Student: The target is an HTH hxlR-type domain-containing protein from unclassified Theionarchaea.

Its sequence is: MPKIKRELEYRFLYTLGLKGTIRILKFLKKHGKGQYKDLLELDLIVSTLNDRVRTLIKMGLISHNITLIEKREEWYTLTKKGKKVLNLVLKLEKVIKEQ

The starting nanobody is: EVQLVESGGGVVQPGGSLRLSCAASGFTDLIYIMYWYRQAAGIERELIASIKIEGSTKYVDSVKGRFTISRDNSENTMYLQMNSLRAEDTGLYYCTAVELGLGGGMSSHDLYWGQGTLVTVSS

Modelled complex:
Amino acid sequence: MPKIKRELEYRFLYTLGLKGTIRILKFLKKHGKGQYKDLLELDLIVSTLNDRVRTLIKMGLISHNITLIEKREEWYTLTKKGKKVLNLVLKLEKVIKEQ
Amino acid sequence: EVQLVESGGGVVQPGGSLRLSCAASGFTDLIYIMYWYRQAAGIERELIASIKIEGSTKYVDSVKGRFTISRDNSENTMYLQMNSLRAEDTGLYYCTAVELGLGGGMSSHDLYWGQGTLVTVSS
Repeated sequence: MPKIKRELEYRFLYTLGLKGTIRILKFLKKHGKGQYKDLLELDLIVSTLNDRVRTLIKMGLISHNITLIEKREEWYTLTKKGKKVLNLVLKLEKVIKEQ
Repeated sequence: EVQLVESGGGVVQPGGSLRLSCAASGFTDLIYIMYWYRQAAGIERELIASIKIEGSTKYVDSVKGRFTISRDNSENTMYLQMNSLRAEDTGLYYCTAVELGLGGGMSSHDLYWGQGTLVTVSS
């Protein structure tokens, strides 16, 4: 028998709820930027970290930055949209946790 | 295999317009940034515009306000709309792209180049 696939009405909420997603956003807000090695310290399995970073980039919530000409560096930052989304998530969390 | 194919070049008069295209294929991860470079005869390639997957753009001053970079992420295709063309815009236009190489991308970071598309601005 084929498995029944359930369609999510709010796939973006499911995606935001995946392990590590909000953790990455919070890290980048707190520190302003982060290199890949810094993100490895967030207690995520490497494959999970990579999937989350790809997803966050595709959603436009974080940006990957690189310098190619003088010094080869890379780092991640929150986008303007990413800051807005994180703030809304934190506000939602506060409301849900109210008495 | 990775391929970048530029098209849309041609001969135009000063003040004219051209739209260049760059089709990217063969990448196995996200193409997080794409670039347009140009090369005039006897000069090194120069970066003129870039666009990230989330849509943010950068331009060198000499093309700002005249050129517009855009991309279609579903087809991994980038465009350069060139308006108010000048003789100094004449050259071979190349696109290139950098794929997201998590965990190892910085060690395998040479740019991939296409053959270029020729833009000639002449009276």

Tutor: All the structures and binding changes here are computed predictions, not laboratory measurements.

Student: What's the verdict on the binder substitutions L102I/G103Y?

Tutor: Unfavourable, with weaker predicted binding. Numbering each chain sequentially, the binder's Leu102 sits in CDR3 and nestles against the target's Tyr36, Asn50, Val53 and Arg54, while its neighbour Gly103 grazes Tyr36. The mutant cannot be placed reliably on the target. Isoleucine's earlier branch may fit this helical patch poorly, or tyrosine may crowd the loop.

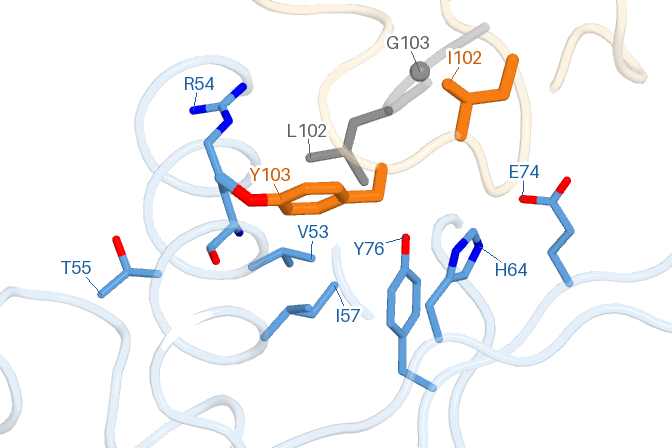
L102I/G103Y near target Val53, Arg54, Ile57 and Tyr76, with old side chains gray, new ones orange and target residues blue. These views use one predicted model apiece and draw its polar contacts as dashes; the text follows the consensus of the predictions, so the two can differ.

Student: Can you tell me whether E54N/L102N damages the interface?

Tutor: Yes, predicted binding suffers. The binder's Glu54, in CDR2, starts out hydrogen-bonded to target Ser63, and the mutant has no dependable binding mode. Asparagine may be too short to keep that bond, and too polar to replace leucine at 102.

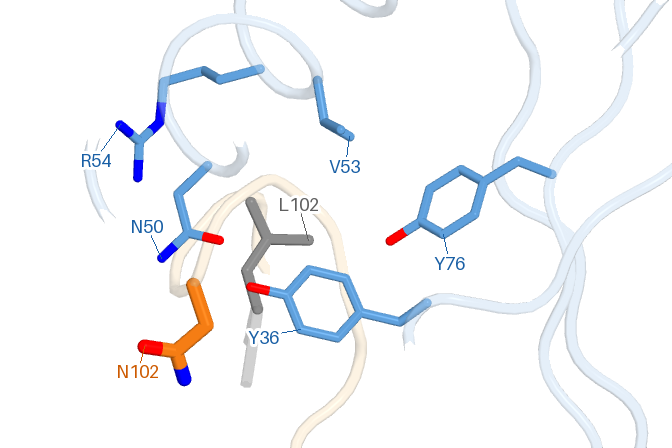
L102N among target Tyr36, Asn50, Val53 and Arg54.

Student: I was wondering whether E54Y/L102W makes this a weaker binder.

Tutor: Yes, a weaker binder is predicted. The same positions now carry large aromatic rings, and no convincing complex emerges. Tryptophan may overfill leucine's site, though tyrosine could also disrupt the bond to target Ser63.

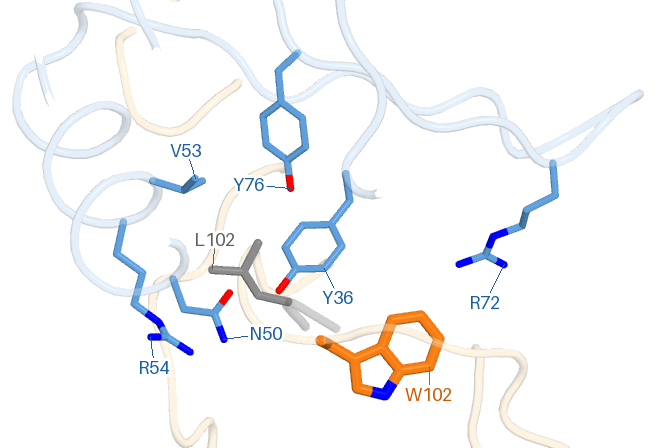
L102W laid onto the earlier design's pose, beside target Tyr36, Asn50, Val53 and Arg54.

Student: Is V98Y/H109E something I'd regret ordering, binding-wise?

Tutor: Probably; modelled binding gets worse. In the binder's CDR3, Val98 has no lasting contact and His109 only brushes target Arg72. Glutamate might seem a natural partner for that arginine, but the mutant's placement is too uncertain to show a pairing, and the old contacts don't explain the loss.

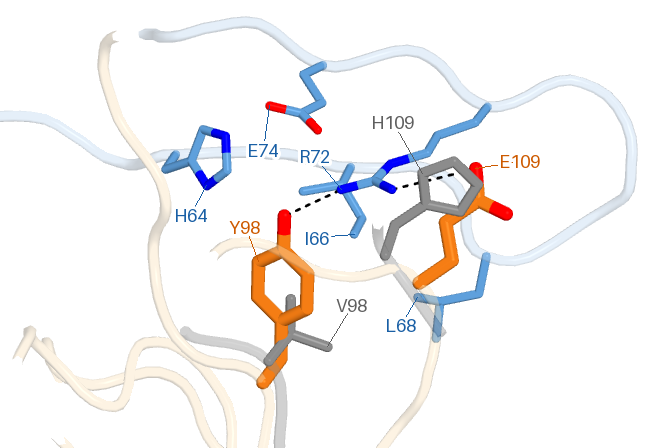
V98Y/H109E near target Ile66, Leu68 and Arg72.

Student: What's the verdict on M106R/H109F?

Tutor: Favourable: predicted binding improves, and this becomes the current lead. The binder's Met106 rests on target Ile66, Arg72 and Glu74, contacts that arginine gives up. Meanwhile, the binder's new Phe109 settles against target Ile66 and Arg72. A hydrophobic ring plausibly suits the isoleucine and the arginine's carbon stem, but neither substitution is tested alone.

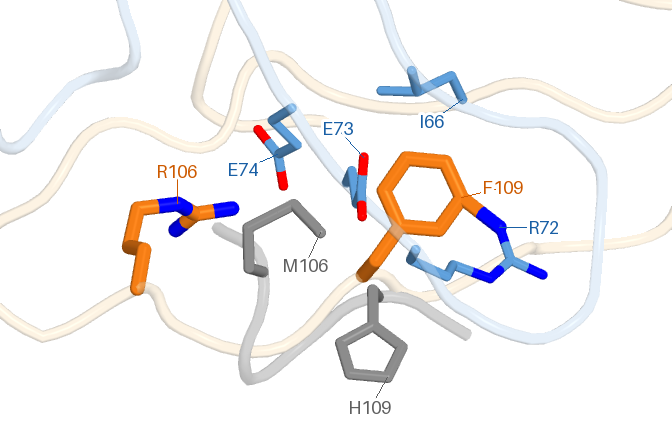
M106R/H109F beside target Ile66, Arg72 and Glu74.

Student: Does adding Y35Q damage the interface?

Tutor: No, binding is expected to hold, and the current lead stays. The binder's Tyr35, in CDR1, leans on target Leu68, whereas glutamine finds no regular partner. Binder Leu100 also leaves target Ile57, but hydrogen bonds to target His64 and Arg54 appear, along with packing against Tyr36. The gains may offset the losses.

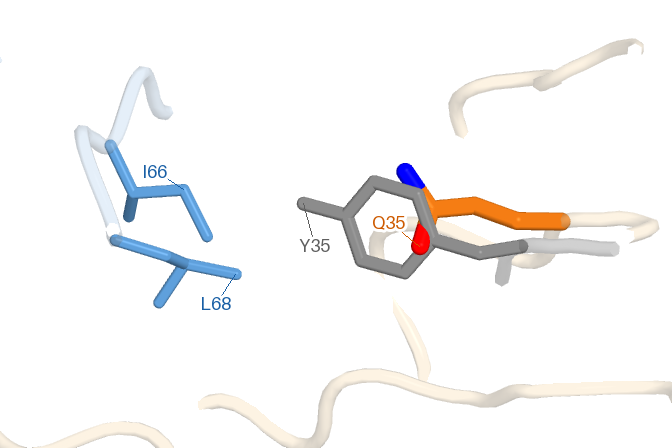
Y35Q near target Ile66 and Leu68.

Student: Might I53Y/G101R make it a weaker binder?

Tutor: Not weaker; predicted to be stronger, in fact, so both substitutions join the current lead. In CDR2, the binder's Ile53 hardly reaches target Ile57, while tyrosine lies against both Ile57 and Lys58. In CDR3, Gly101 skims target Glu74, and arginine there makes no stable contact. Elsewhere, packing is gained at target Thr79 and Tyr36 and lost at Leu68, among other shifts. The ring's better coverage of the helix is a plausible cause, though not an isolated one.

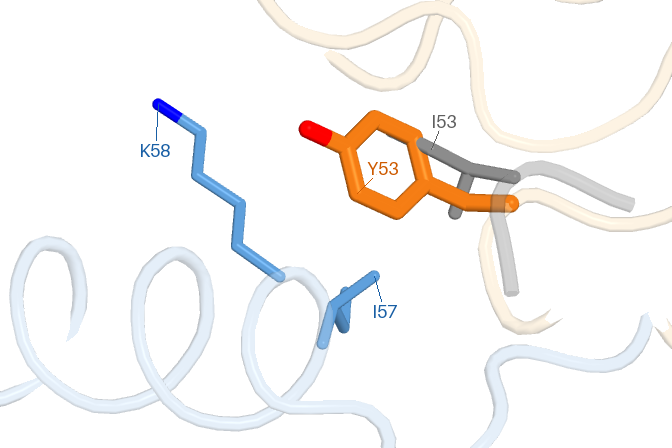
I53Y beside target Ile57 and Lys58.

Student: Would I regret ordering Y53R/S108K?

Tutor: Probably; predicted binding gets much worse. Arginine at binder position 53 only grazes target Ile57 and Lys58, and brings positive charge near that lysine. The binder's Ser108, in CDR3, lightly touches target Glu74, yet lysine there forms no lasting salt bridge. Losing the ring may matter, but either substitution could contribute.

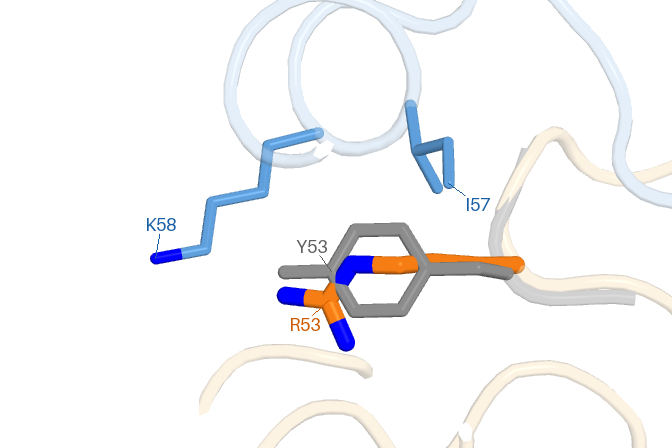
Y53R beside target Ile57 and Lys58.

Student: What's the verdict on D29R?

Tutor: Unfavourable, with weaker computed binding. The binder's Asp29, in CDR1, forms a salt bridge with target Arg54, and its replacement has no consistent contact. The likely reason is that an attractive pair of charges becomes a repulsive one.

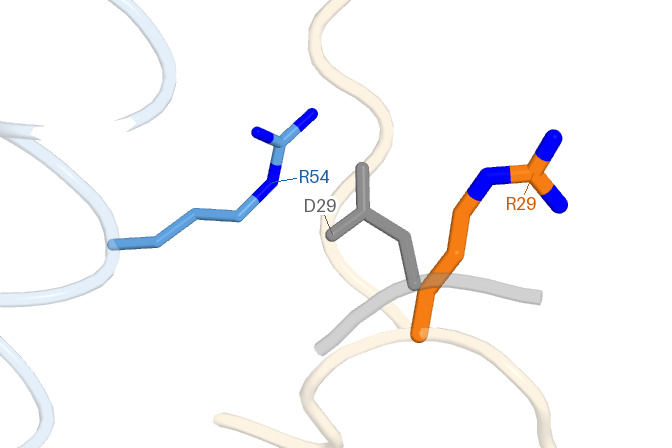
D29R near target Arg54.

Student: Could you tell me whether L102V/S108N damages the interface?

Tutor: Yes, predicted binding suffers badly. Valine keeps leucine's partners, including the backbone hydrogen bond to target Arg54. The binder's Asn108 gains packing and a hydrogen bond with target Glu74, but binder Ser107 loses its own bond to Glu74 and its contact with target Tyr36. Perhaps asparagine displaces a more useful neighbour, or the smaller valine fills its site less well. The contacts alone don't explain so large a drop.

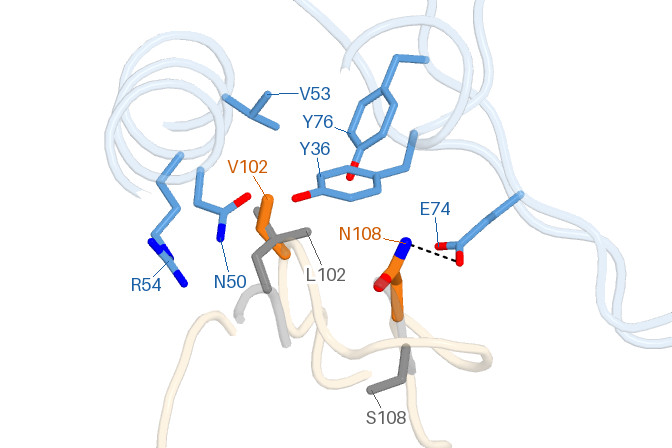
L102V/S108N with target Tyr36, Asn50, Val53, Arg54 and Glu74.

Student: Does S56E make this a weaker binder?

Tutor: Not weaker, just about equivalent in the prediction, so it isn't carried forward. The binder's Ser56, in CDR2, has no steady partner, and glutamate merely brushes target Ser63. This position seems peripheral.

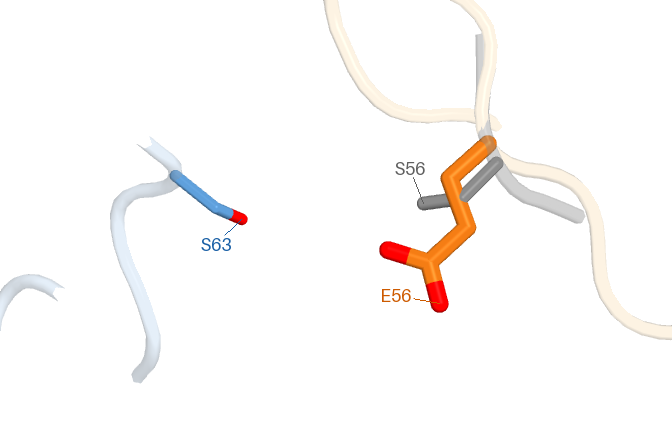
S56E near target Ser63.

Student: Is D29E something I'd regret ordering?

Tutor: Probably; modelled binding gets worse. Glutamate keeps the salt bridge to target Arg54, and the binder's Tyr35 and Ser107 even gain contacts with target Leu68 and Tyr76, respectively. None of that explains the decline, though the shorter aspartate may hold the bridge with better geometry or less loss of flexibility.

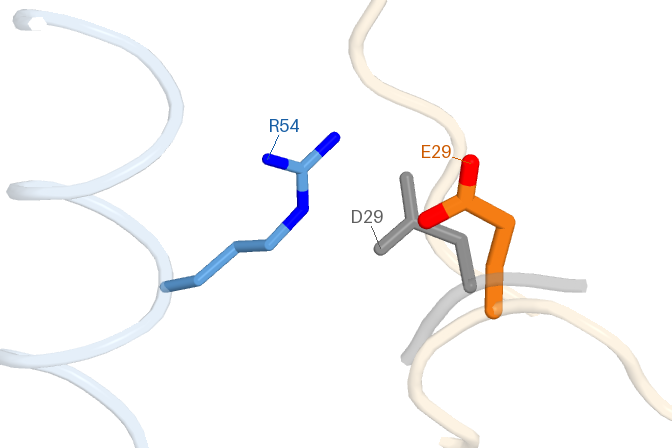
D29E near target Arg54.

Student: What's the verdict on L100D/S107R?

Tutor: Strongly unfavourable, with far weaker predicted binding. In the current lead's CDR3, Leu100 rests on target His64, while Ser107 touches target Tyr36 and hydrogen-bonds to Glu74. The mutant has no trustworthy docked arrangement. Burying aspartate's charge could be costly, and arginine may not fit where serine does.

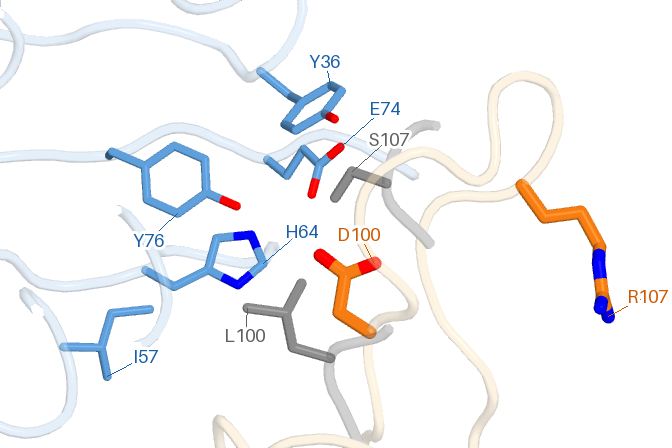
L100D/S107R among target Tyr36, His64, Glu74 and Tyr76.

Student: Would L102R/R106Y damage the interface?

Tutor: Yes, binding is expected to suffer greatly. The binder's Arg106 only skims target Tyr36, whereas its Leu102 is lodged against the helical patch, and the mutant finds no settled position. Arginine at 102 would bring charge onto a partly hydrophobic surface beside target Arg54. That is a reasonable suspect, although the new tyrosine may share the blame.

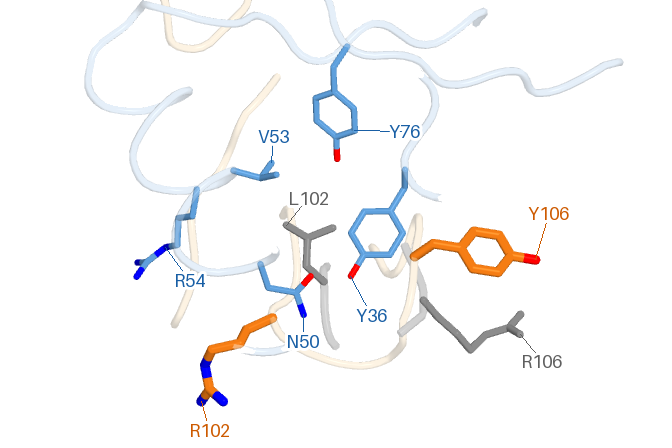
L102R/R106Y near target Tyr36, Asn50, Val53 and Arg54.

Student: I was wondering whether Y53W weakens the binder.

Tutor: It is predicted to be about equivalent, so the current lead keeps tyrosine. Tryptophan covers the same target residues, Ile57 and Lys58, and binder Tyr35 regains contact with target Leu68. Either aromatic ring seems to serve, with no evident reward for extra size.

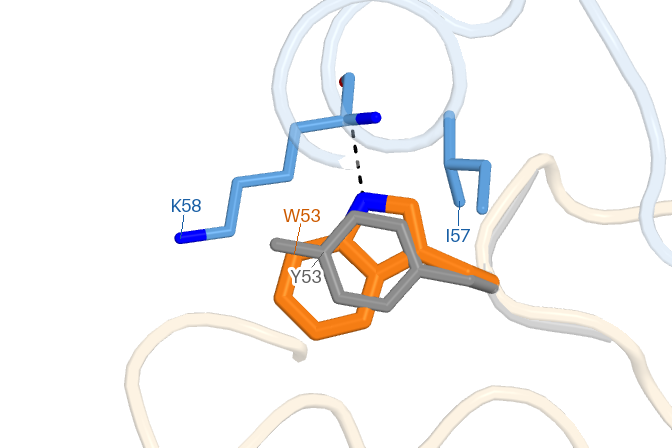
Y53W beside target Ile57 and Lys58.

Student: Would I regret ordering K52G, binding-wise?

Tutor: No, it improves predicted binding and joins the current lead. The binder's Lys52, in CDR2, hydrogen-bonds to target Ser63, Asn65 and the backbone of His64. Glycine loses all of that, and the neighbouring binder residues Tyr53 and Glu54 shed contacts too. In exchange, binder Phe109 reaches target His64, and binder Asp110 forms a salt bridge with target Arg72. Perhaps confining lysine and stripping away its water costs more than its bonds repay.

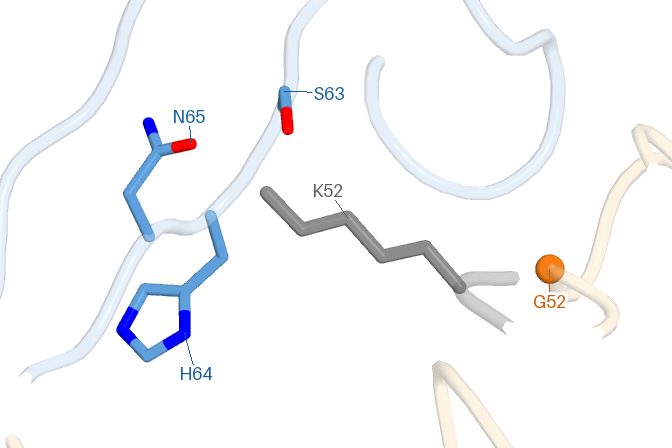
K52G beside target Ser63, His64 and Asn65.

Student: What's the verdict on Y53E/G105D?

Tutor: Unfavourable, with much weaker modelled binding. Beforehand, the binder's Tyr53 lies against target Lys58, and Gly105 in CDR3 grazes target Tyr36, Leu40 and Val46. The mutant can't be positioned with any certainty. Glutamate removes the aromatic surface, while aspartate adds bulk and charge beside hydrophobic residues, so either could hurt.

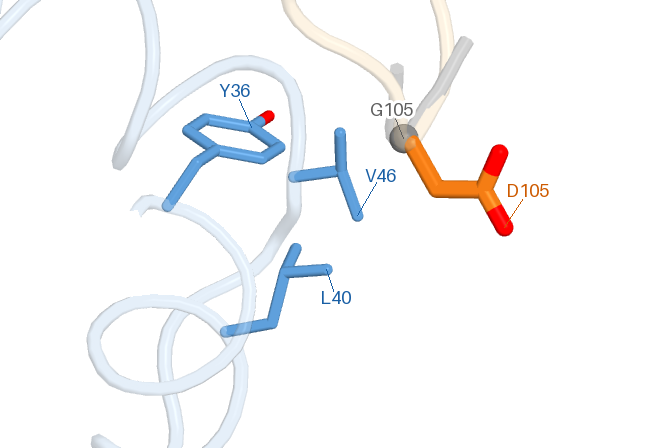
G105D near target Tyr36, Leu40 and Val46.

Student: Can you tell me whether Y32T damages the interface?

Tutor: No, it is predicted to benefit binding, and the current lead takes it on. The binder's Tyr32, in CDR1, both packs against and hydrogen-bonds to target His64. Threonine keeps those interactions and adds target Ile57. Binder Ile33 now meets target Asn65 and Ile66, and binder Tyr53 returns to target Ile57, although the contacts just gained by the binder's Phe109 and Asp110 disappear. A smaller hydroxyl-bearing side chain may let CDR1 sit closer.

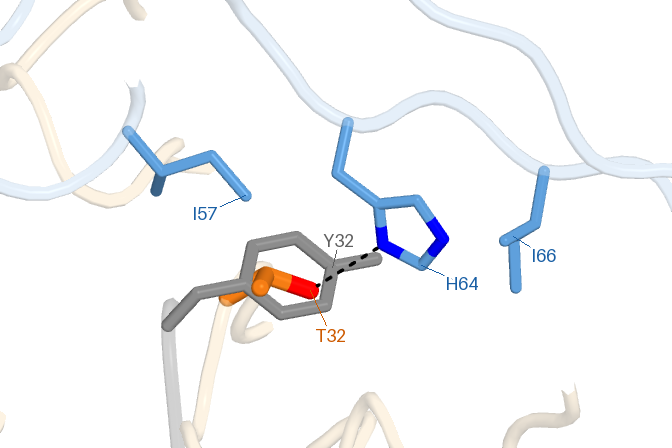
Y32T beside target Ile57, His64 and Ile66.

Student: Which design ranks best overall?

Tutor: The one carrying Y32T/K52G/I53Y/G101R/M106R/H109F. It is predicted to bind far better than the start, with a confidently modelled interface.

Its sequence is: EVQLVESGGGVVQPGGSLRLSCAASGFTDLITIMYWYRQAAGIERELIASIGYEGSTKYVDSVKGRFTISRDNSENTMYLQMNSLRAEDTGLYYCTAVELRLGGGRSSFDLYWGQGTLVTVSS

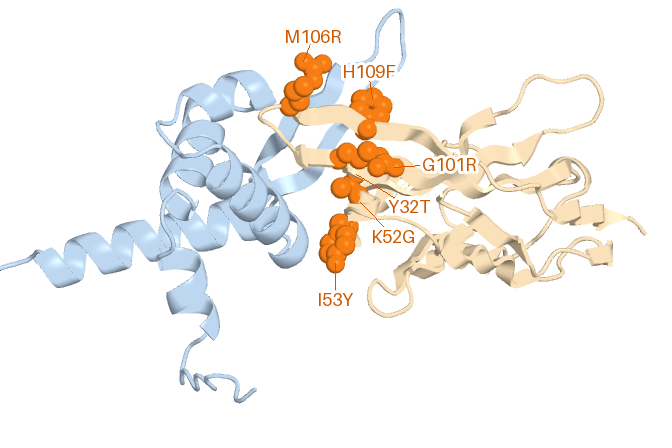
The whole final complex, with the target pale blue, the binder pale orange and side chains that differ from the start as orange spheres.

Student: So what does this target want from a binder?

Tutor: On the target's helices, the predictions favour binder Leu102 against Tyr36, Asn50, Val53 and Arg54. They also favour aspartate at binder position 29 to pair with target Arg54, and tyrosine or tryptophan at 53 over target Ile57 and Lys58, where binder Leu30 also rests.

Along the target's strands, they favour a compact threonine at binder position 32, bonded to target His64, and glycine over lysine at 52. The best design sets its hydrophobic Ile33, Val98 and Phe109 around target Ile66, and its Leu100 against target His64 and Tyr76. Its Glu54 and Ser107 hydrogen-bond to target Ser63 and Glu74, respectively.

The predictions argue against arginine or glutamate at binder position 29. They also discourage replacing the binder's Leu102 or Ser108, or putting charge at 53, 100, 105 or 107, although those warnings all rest on paired substitutions.